The surface this nanobody covers is mostly helical, with a strand and short loops at its edges, and it mixes charged and polar side chains with hydrophobic patches. It belongs to the bacterial ATP-dependent Clp protease adapter protein ClpS. All structures and binding outcomes here are computed predictions, and none comes from an assay.

Target sequence: MSQNDQQGDVATQKKSKTKAQKPRLFKVIFHNDDYTTMEFVVRALEVIFNKSPAEATQIMLRIHKRGQGVAGVYSREVAETKVHQTKEWARQEGHPLMVTMEPE

Starting nanobody: QVQLQESGGGLVQAGGSLRLSCVASGRSFRLIDVVWFRQAPGKERKFVAAINGRAAGYAESVKGRFTISRDNAKNTVHLQMNSLKPEDTAVYYCHSDDEEVQETYWGKGTQVTVSS

Predicted starting complex, target first:
Amino acid sequence: MSQNDQQGDVATQKKSKTKAQKPRLFKVIFHNDDYTTMEFVVRALEVIFNKSPAEATQIMLRIHKRGQGVAGVYSREVAETKVHQTKEWARQEGHPLMVTMEPE
Amino acid sequence: QVQLQESGGGLVQAGGSLRLSCVASGRSFRLIDVVWFRQAPGKERKFVAAINGRAAGYAESVKGRFTISRDNAKNTVHLQMNSLKPEDTAVYYCHSDDEEVQETYWGKGTQVTVSS
Repeated sequence: MSQNDQQGDVATQKKSKTKAQKPRLFKVIFHNDDYTTMEFVVRALEVIFNKSPAEATQIMLRIHKRGQGVAGVYSREVAETKVHQTKEWARQEGHPLMVTMEPE
Repeated sequence: QVQLQESGGGLVQAGGSLRLSCVASGRSFRLIDVVWFRQAPGKERKFVAAINGRAAGYAESVKGRFTISRDNAKNTVHLQMNSLKPEDTAVYYCHSDDEEVQETYWGKGTQVTVSS
């Protein structure tokens, strides 16, 4: 069962939330590359992921030094939205930033 | 249920201005974190601007022309659009995540048409 929300005036596609477990949380992960600027990474973390300037800088440095860093932890729906928003913004600005999500 | 509602769209001449508003209705929800997107017919949805509790960010194509702001007293987010160009023609959507309950909300959009 997949959810799909890439349409224009999207209300998020209906997701199925059926089982016992309370919301499974997902980490959103930024991956380092040689082309995305540090300034864009900090701005995305501040604006999309609601990080303070200090937190955003620390995460950016971790991405640079360790190859990746966690931008935040959210339910599936929120994480998917933030991944898509960040990737869309990055592409518009010419950055190949890779953003993924995985269960915490 | 929370629903977001955009307003303030319309037809305007190139070089003109419009002010869009995004409000929340339904159960009480504070509009703190808002992202504006736009979508022209047949095109992908594009990021425009975002605001949260401490910062604002803009797509390069609108930087210096658009200003996002929040009026906490009215629980409203505005997008002031100046120096409008025909390429700004699109349906504009506001979007907000409620991180306390881990839900996401979208408006139905407001049309902006900029004529030459």

Numbering runs sequentially along each chain rather than following an antibody scheme. Edits are always in the binder, and each mutant is built on, and compared with, the best design so far.

Once R54S and A55W are made in CDR2, the predicted interaction with the target is undermined. Binder R54 hydrogen-bonds to the backbone of target N50 and lies against K51 and S52, while A55 only grazes target R43 and V47. The mutant has no reliable placement. Serine may lack the reach, or tryptophan may crowd the helix.

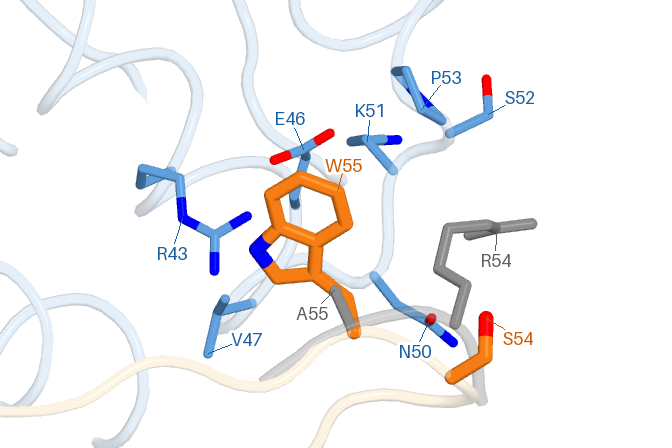
R54S and A55W overlaid on the earlier pose near target R43, V47 and N50, with old side chains gray, new ones orange and target residues blue. In every panel, a dashed line is a polar contact in that particular model; the discussion ignores those that don't recur across predictions.

Y58F in CDR2 and D97E in CDR3 leave the nanobody a weaker predicted binder, with an uncertain pose. Y58 only brushes target W89, but D97 forms a salt bridge with target K82. Glutamate keeps the charge and adds a methylene, which could misalign that pair, although the lost tyrosine hydroxyl may also matter.

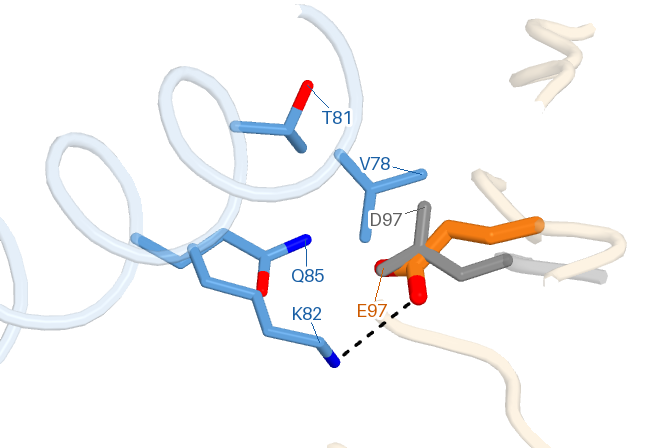
D97E beside target V78, T81, K82 and Q85.

Checked A50S with D97E in silico; looks like a large downgrade, with no dependable pose. CDR2's A50 sits at the edge of target V47, where a hydroxyl may be a poor match for a hydrophobic neighbor. The group facing target K82 is lengthened again, so either edit could be responsible.

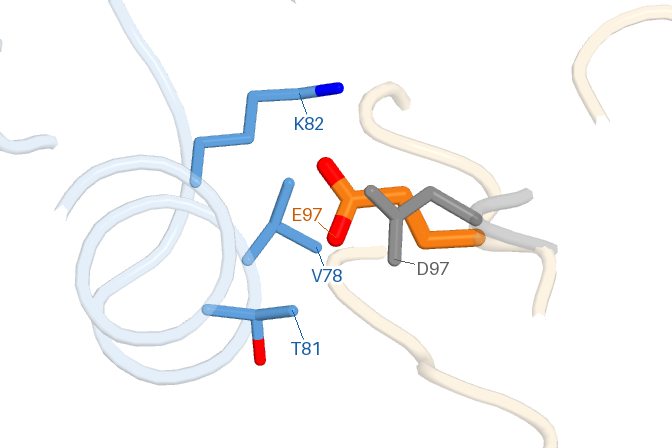
D97E overlaid on the earlier pose, near target V78, T81 and K82.

Per the model, G53L with A56T in CDR2 probably leaves recognition of the target intact. G53 skims target N50, and leucine finds no lasting partner. T56 keeps the hydrogen bond that A56 makes to target R43, plausibly because it uses the binder's backbone. The starting design stays in place.

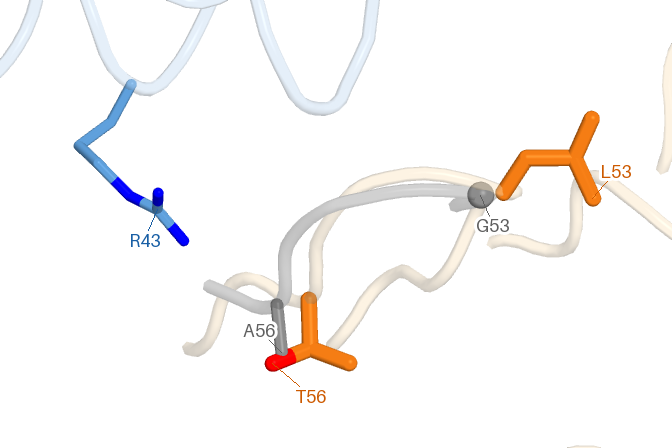
G53L and A56T, with target R43.

As long as R54H and D97R are included, the binder is expected to fall far short of the best design so far. No trustworthy pose emerges. Histidine may not reach the target's N50 backbone as R54 does, and arginine at 97 puts a positive charge where an acid pairs with target K82, which suggests repulsion.

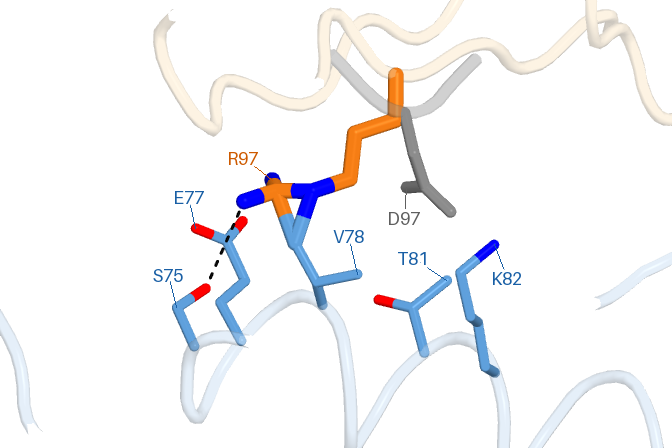
D97R among target E77, V78, T81 and K82.

The Y58M, Q102T form of the binder is predicted to grip the target less tightly, and its placement is unclear. CDR3's Q102 hydrogen-bonds to both the backbone and side chain of target S75, a span threonine may be too short to cover. Methionine also removes the aromatic ring near target W89.

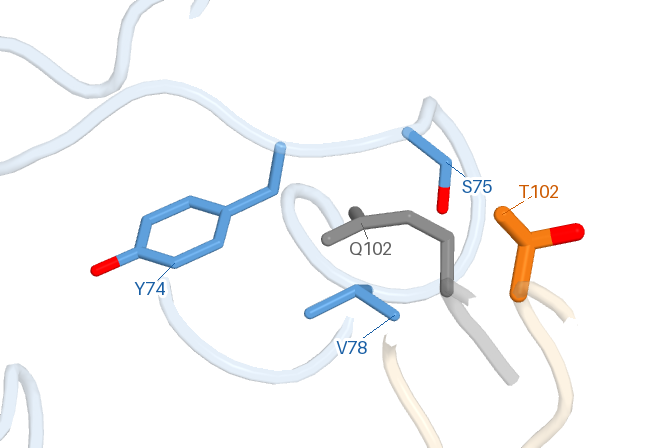
Q102T near target Y74, S75 and V78.

Once N52R and D97Y are made, the modelled interaction is severely undermined and no pose is convincing. CDR2's N52 hydrogen-bonds to the backbone of target E46 and V47 and rests against N50, a space that may be too tight for arginine. Tyrosine at 97 cannot form the salt bridge to target K82.

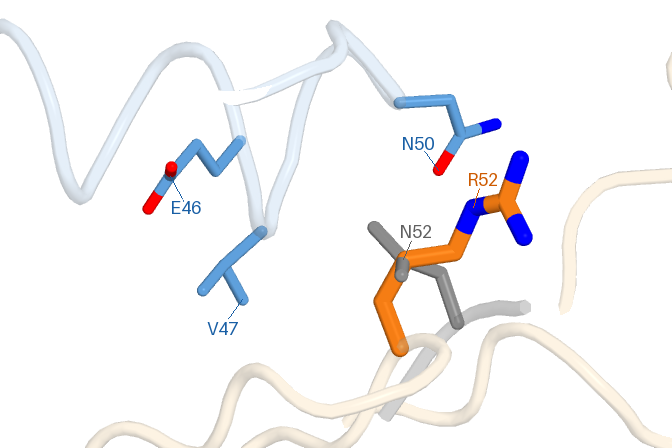
N52R beside target E46, V47 and N50.

R54Y and A56Y leave the nanobody a weaker binder by prediction, without a settled pose. They replace the arginine lying along target N50 to S52 and the alanine bonded to target R43. Two rigid rings may be more than this part of CDR2 can accommodate.

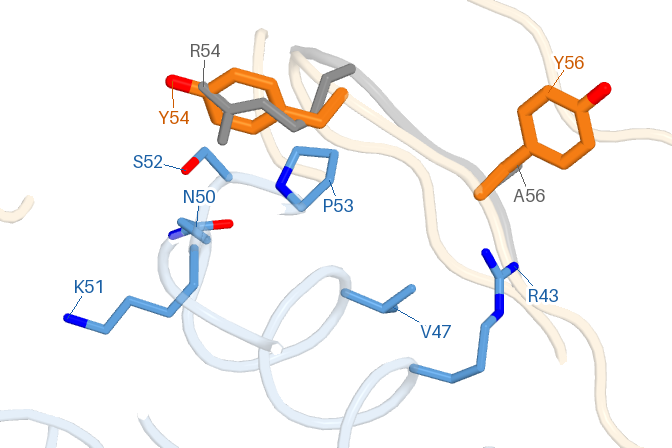
R54Y and A56Y near target R43, V47 and N50 to P53.

Checked R54W with T104L computationally; looks like a downgrade, and the binding position is uncertain. Tryptophan may fit the target's N50 backbone less well than flexible arginine does. In CDR3, T104 lies against target E77, and leucine would bring a larger, wholly nonpolar group to that acid.

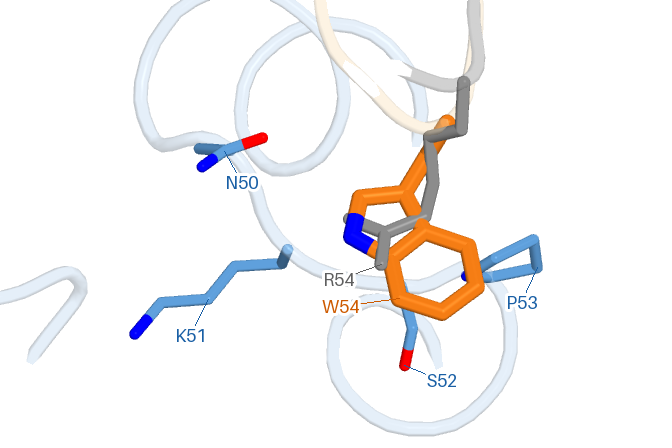
R54W beside target N50, K51, S52 and P53.

Per the model, V35I with D97E probably impairs recognition, and no pose is well supported. CDR1's V35 has only glancing contact with target I48 and Q85, and isoleucine adds bulk without a polar group. Every mutant carrying D97E has now lost ground, which hints that target K82 prefers the shorter acid, though the edit is never tried alone.

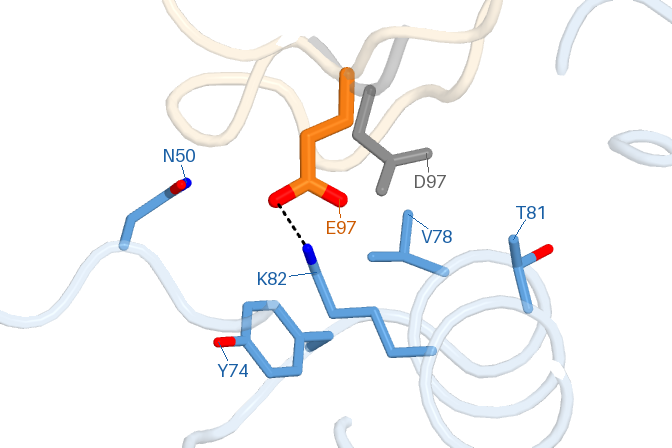
D97E near target Y74, V78, T81 and K82.

As long as F29Y and V35Q are included in CDR1, the binder is expected to outbind the best design so far by a wide margin. Neither ring at 29 keeps contact with the target. Q35, unlike valine, settles against target Q85 and hydrogen-bonds to it. A longer side chain with an amide tip is a plausible source of the gain, though F29Y could act indirectly. Both edits carry forward.

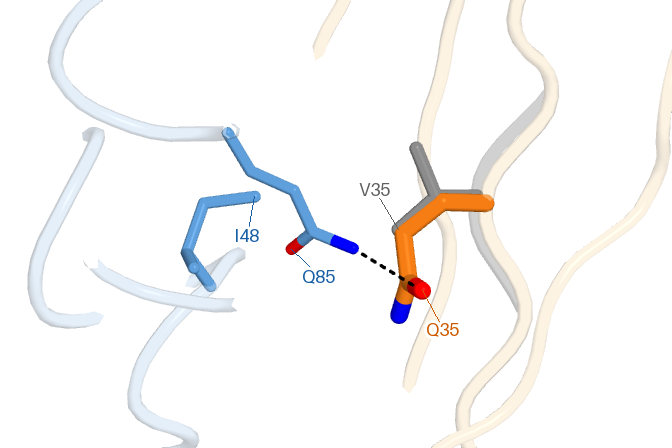
V35Q with target I48 and Q85.

The N52A, A56T form is predicted to grip the target far less tightly, with no dependable pose. Alanine cannot make N52's hydrogen bonds to the backbone of target E46 and V47, and threonine adds a branch at a position now just skirting target V47. The lost bonds are one possible cause, but the edits cannot be separated.

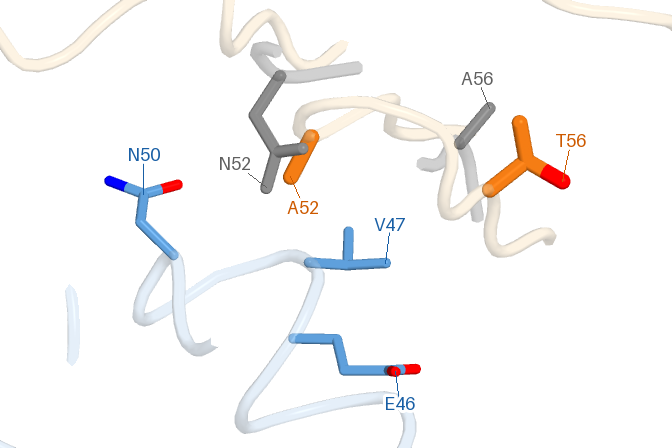
N52A and A56T near target E46, V47 and N50.

Once A50R and D97L are made, the computed interaction is badly undermined and the pose is unresolved. Arginine brings bulk and charge toward hydrophobic target V47 and I48, which A50 only grazes. Leucine might preserve D97's contact with target V78, but cannot replace its salt bridge with K82.

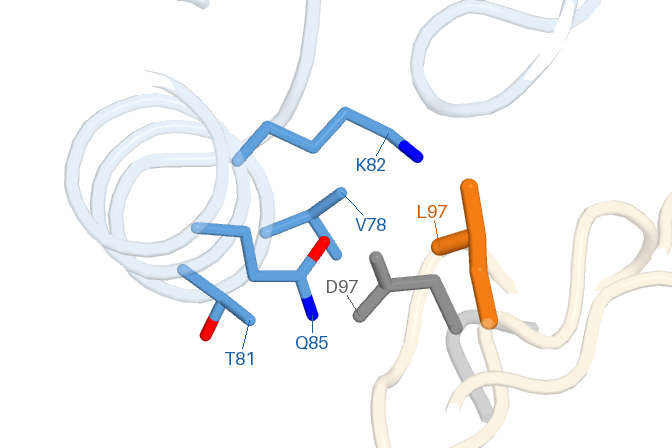
D97L overlaid on the earlier pose, near target V78, T81, K82 and Q85.

A50E and R54M leave the nanobody a much weaker predicted binder that cannot be placed reliably. Methionine replaces an arginine resting on target S52, and glutamate puts a charge beside target V47 and I48. Together with the serine and arginine mutants, this suggests that position 50 suits a small nonpolar residue.

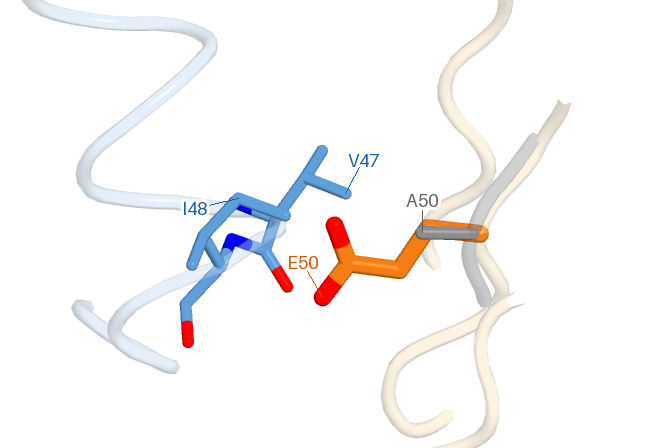
A50E overlaid on the earlier pose, beside target V47 and I48.

Checked D33N with N52A in silico; looks like an upgrade. CDR1's D33 skims target N50, and the neutral N33 has no persistent contact in this mutant. A52 trades the hydrogen bonds to the target backbone for close contact with V47 and N50. Binder A50 now meets target V47 and T104 meets V78, while R54, H95 and D97 lose their close fit against target S52, T81 and V78, respectively. The interface may be reseating around the smaller side chain. N52A fared very differently alongside A56T, so its effect appears to depend on context, and the lost hydrogen bonds cannot alone explain that earlier drop. Both edits are kept.

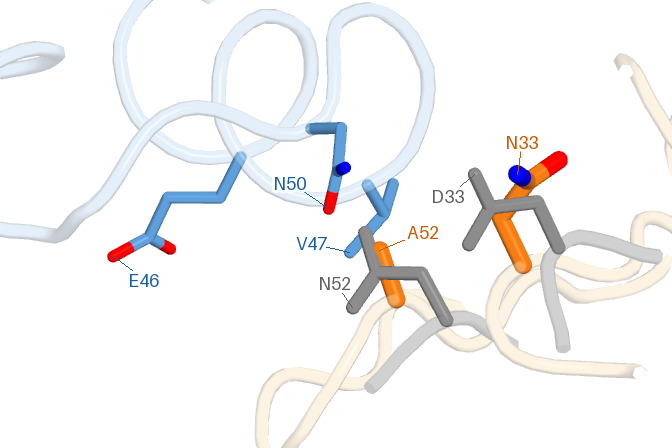
D33N and N52A near target E46, V47 and N50.

Per the model, Q102H with T104D in CDR3 probably impairs recognition severely. H102 keeps its backbone hydrogen bond to target S75 and reaches L25, but loses glutamine's other bonds to S75 and its contact with Y74. D104 stays against target V78 and hydrogen-bonds to T81, where threonine simply rests. Binder E99 also loses its salt bridge with target K82. The new contacts apparently fail to repay these losses, and an acid close to target E77 may add repulsion.

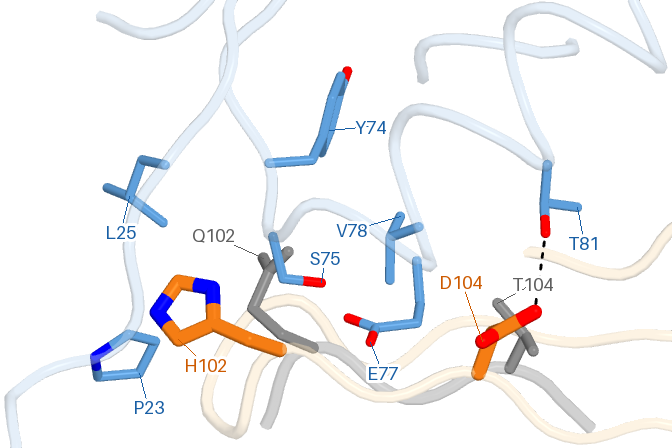
Q102H and T104D among target L25, Y74, S75, E77, V78 and T81.

As long as A56L and G57D are included in CDR2, the binder is expected to trail the best design so far badly. Both original residues lightly touch target R43 and V47, and G57 also nears W89. The mutant has no clear pose. Added bulk, a charge beside hydrophobic residues, or the loss of glycine's flexibility could each contribute.

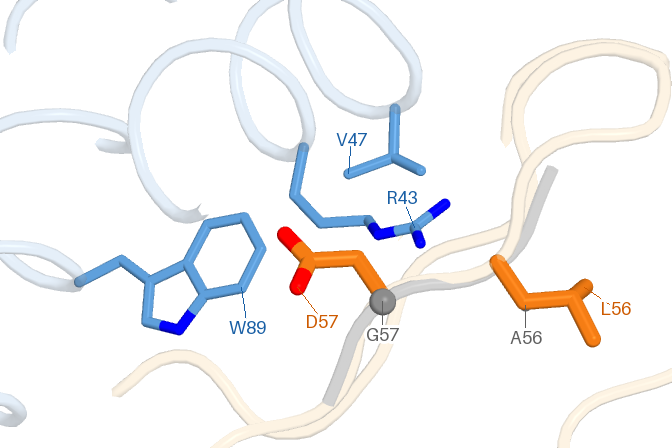
A56L and G57D overlaid on the earlier pose, near target R43, V47 and W89.

The A56T, Y58F form is predicted to grip the target more tightly. T56 still only brushes target R43 and V47, and F58 only brushes W89, so the local contacts do not explain the gain. Elsewhere, binder Q35 gains a hydrogen bond to the target's V47 backbone and no longer rests on Q85, and A52 loses contact with target N50. In the framework, E44 regains a salt bridge with target R91 and E60 settles against E93. A small shift of the whole binder may be involved. Both edits are kept.

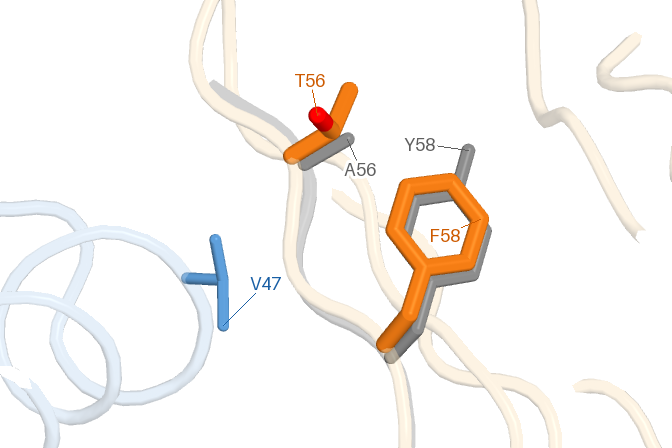
A56T and Y58F, with target V47.

The best design overall carries F29Y, D33N, V35Q, N52A, A56T and Y58F. It is predicted to bind far better than the start, with a confidently modelled interface.

Final nanobody: QVQLQESGGGLVQAGGSLRLSCVASGRSYRLINVQWFRQAPGKERKFVAAIAGRATGFAESVKGRFTISRDNAKNTVHLQMNSLKPEDTAVYYCHSDDEEVQETYWGKGTQVTVSS

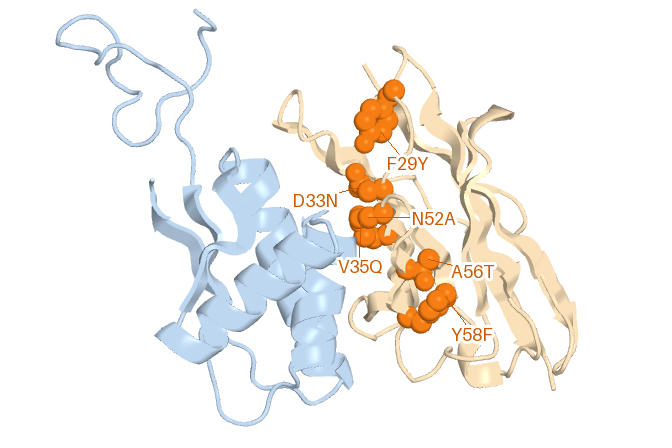
The final complex, with the target pale blue, the binder pale orange and side chains that differ from the start as orange spheres.

The predictions favor small nonpolar residues at binder positions 50 and 52 against target V47, with 52 depending on context, and a glutamine at 35 that can hydrogen-bond to the target. In CDR3, they favor the acids D97 and E99 at target K82, glutamine at 102 for S75 and Y74, and threonine at 104 near E77. Binder H95 meets target T81 and Q85, while the framework sets aromatic F37 and F47 against target Q85 and W89, and E44, K46 and E60 against R91, Q92 and E93. These last positions, like E99, are never varied.

Because the edits come in pairs, single-position lessons remain inferences. The predictions argue against replacing binder D97, R54 or Q102, putting polar or charged groups at 50, and crowding 52 or 55 to 57 with large side chains.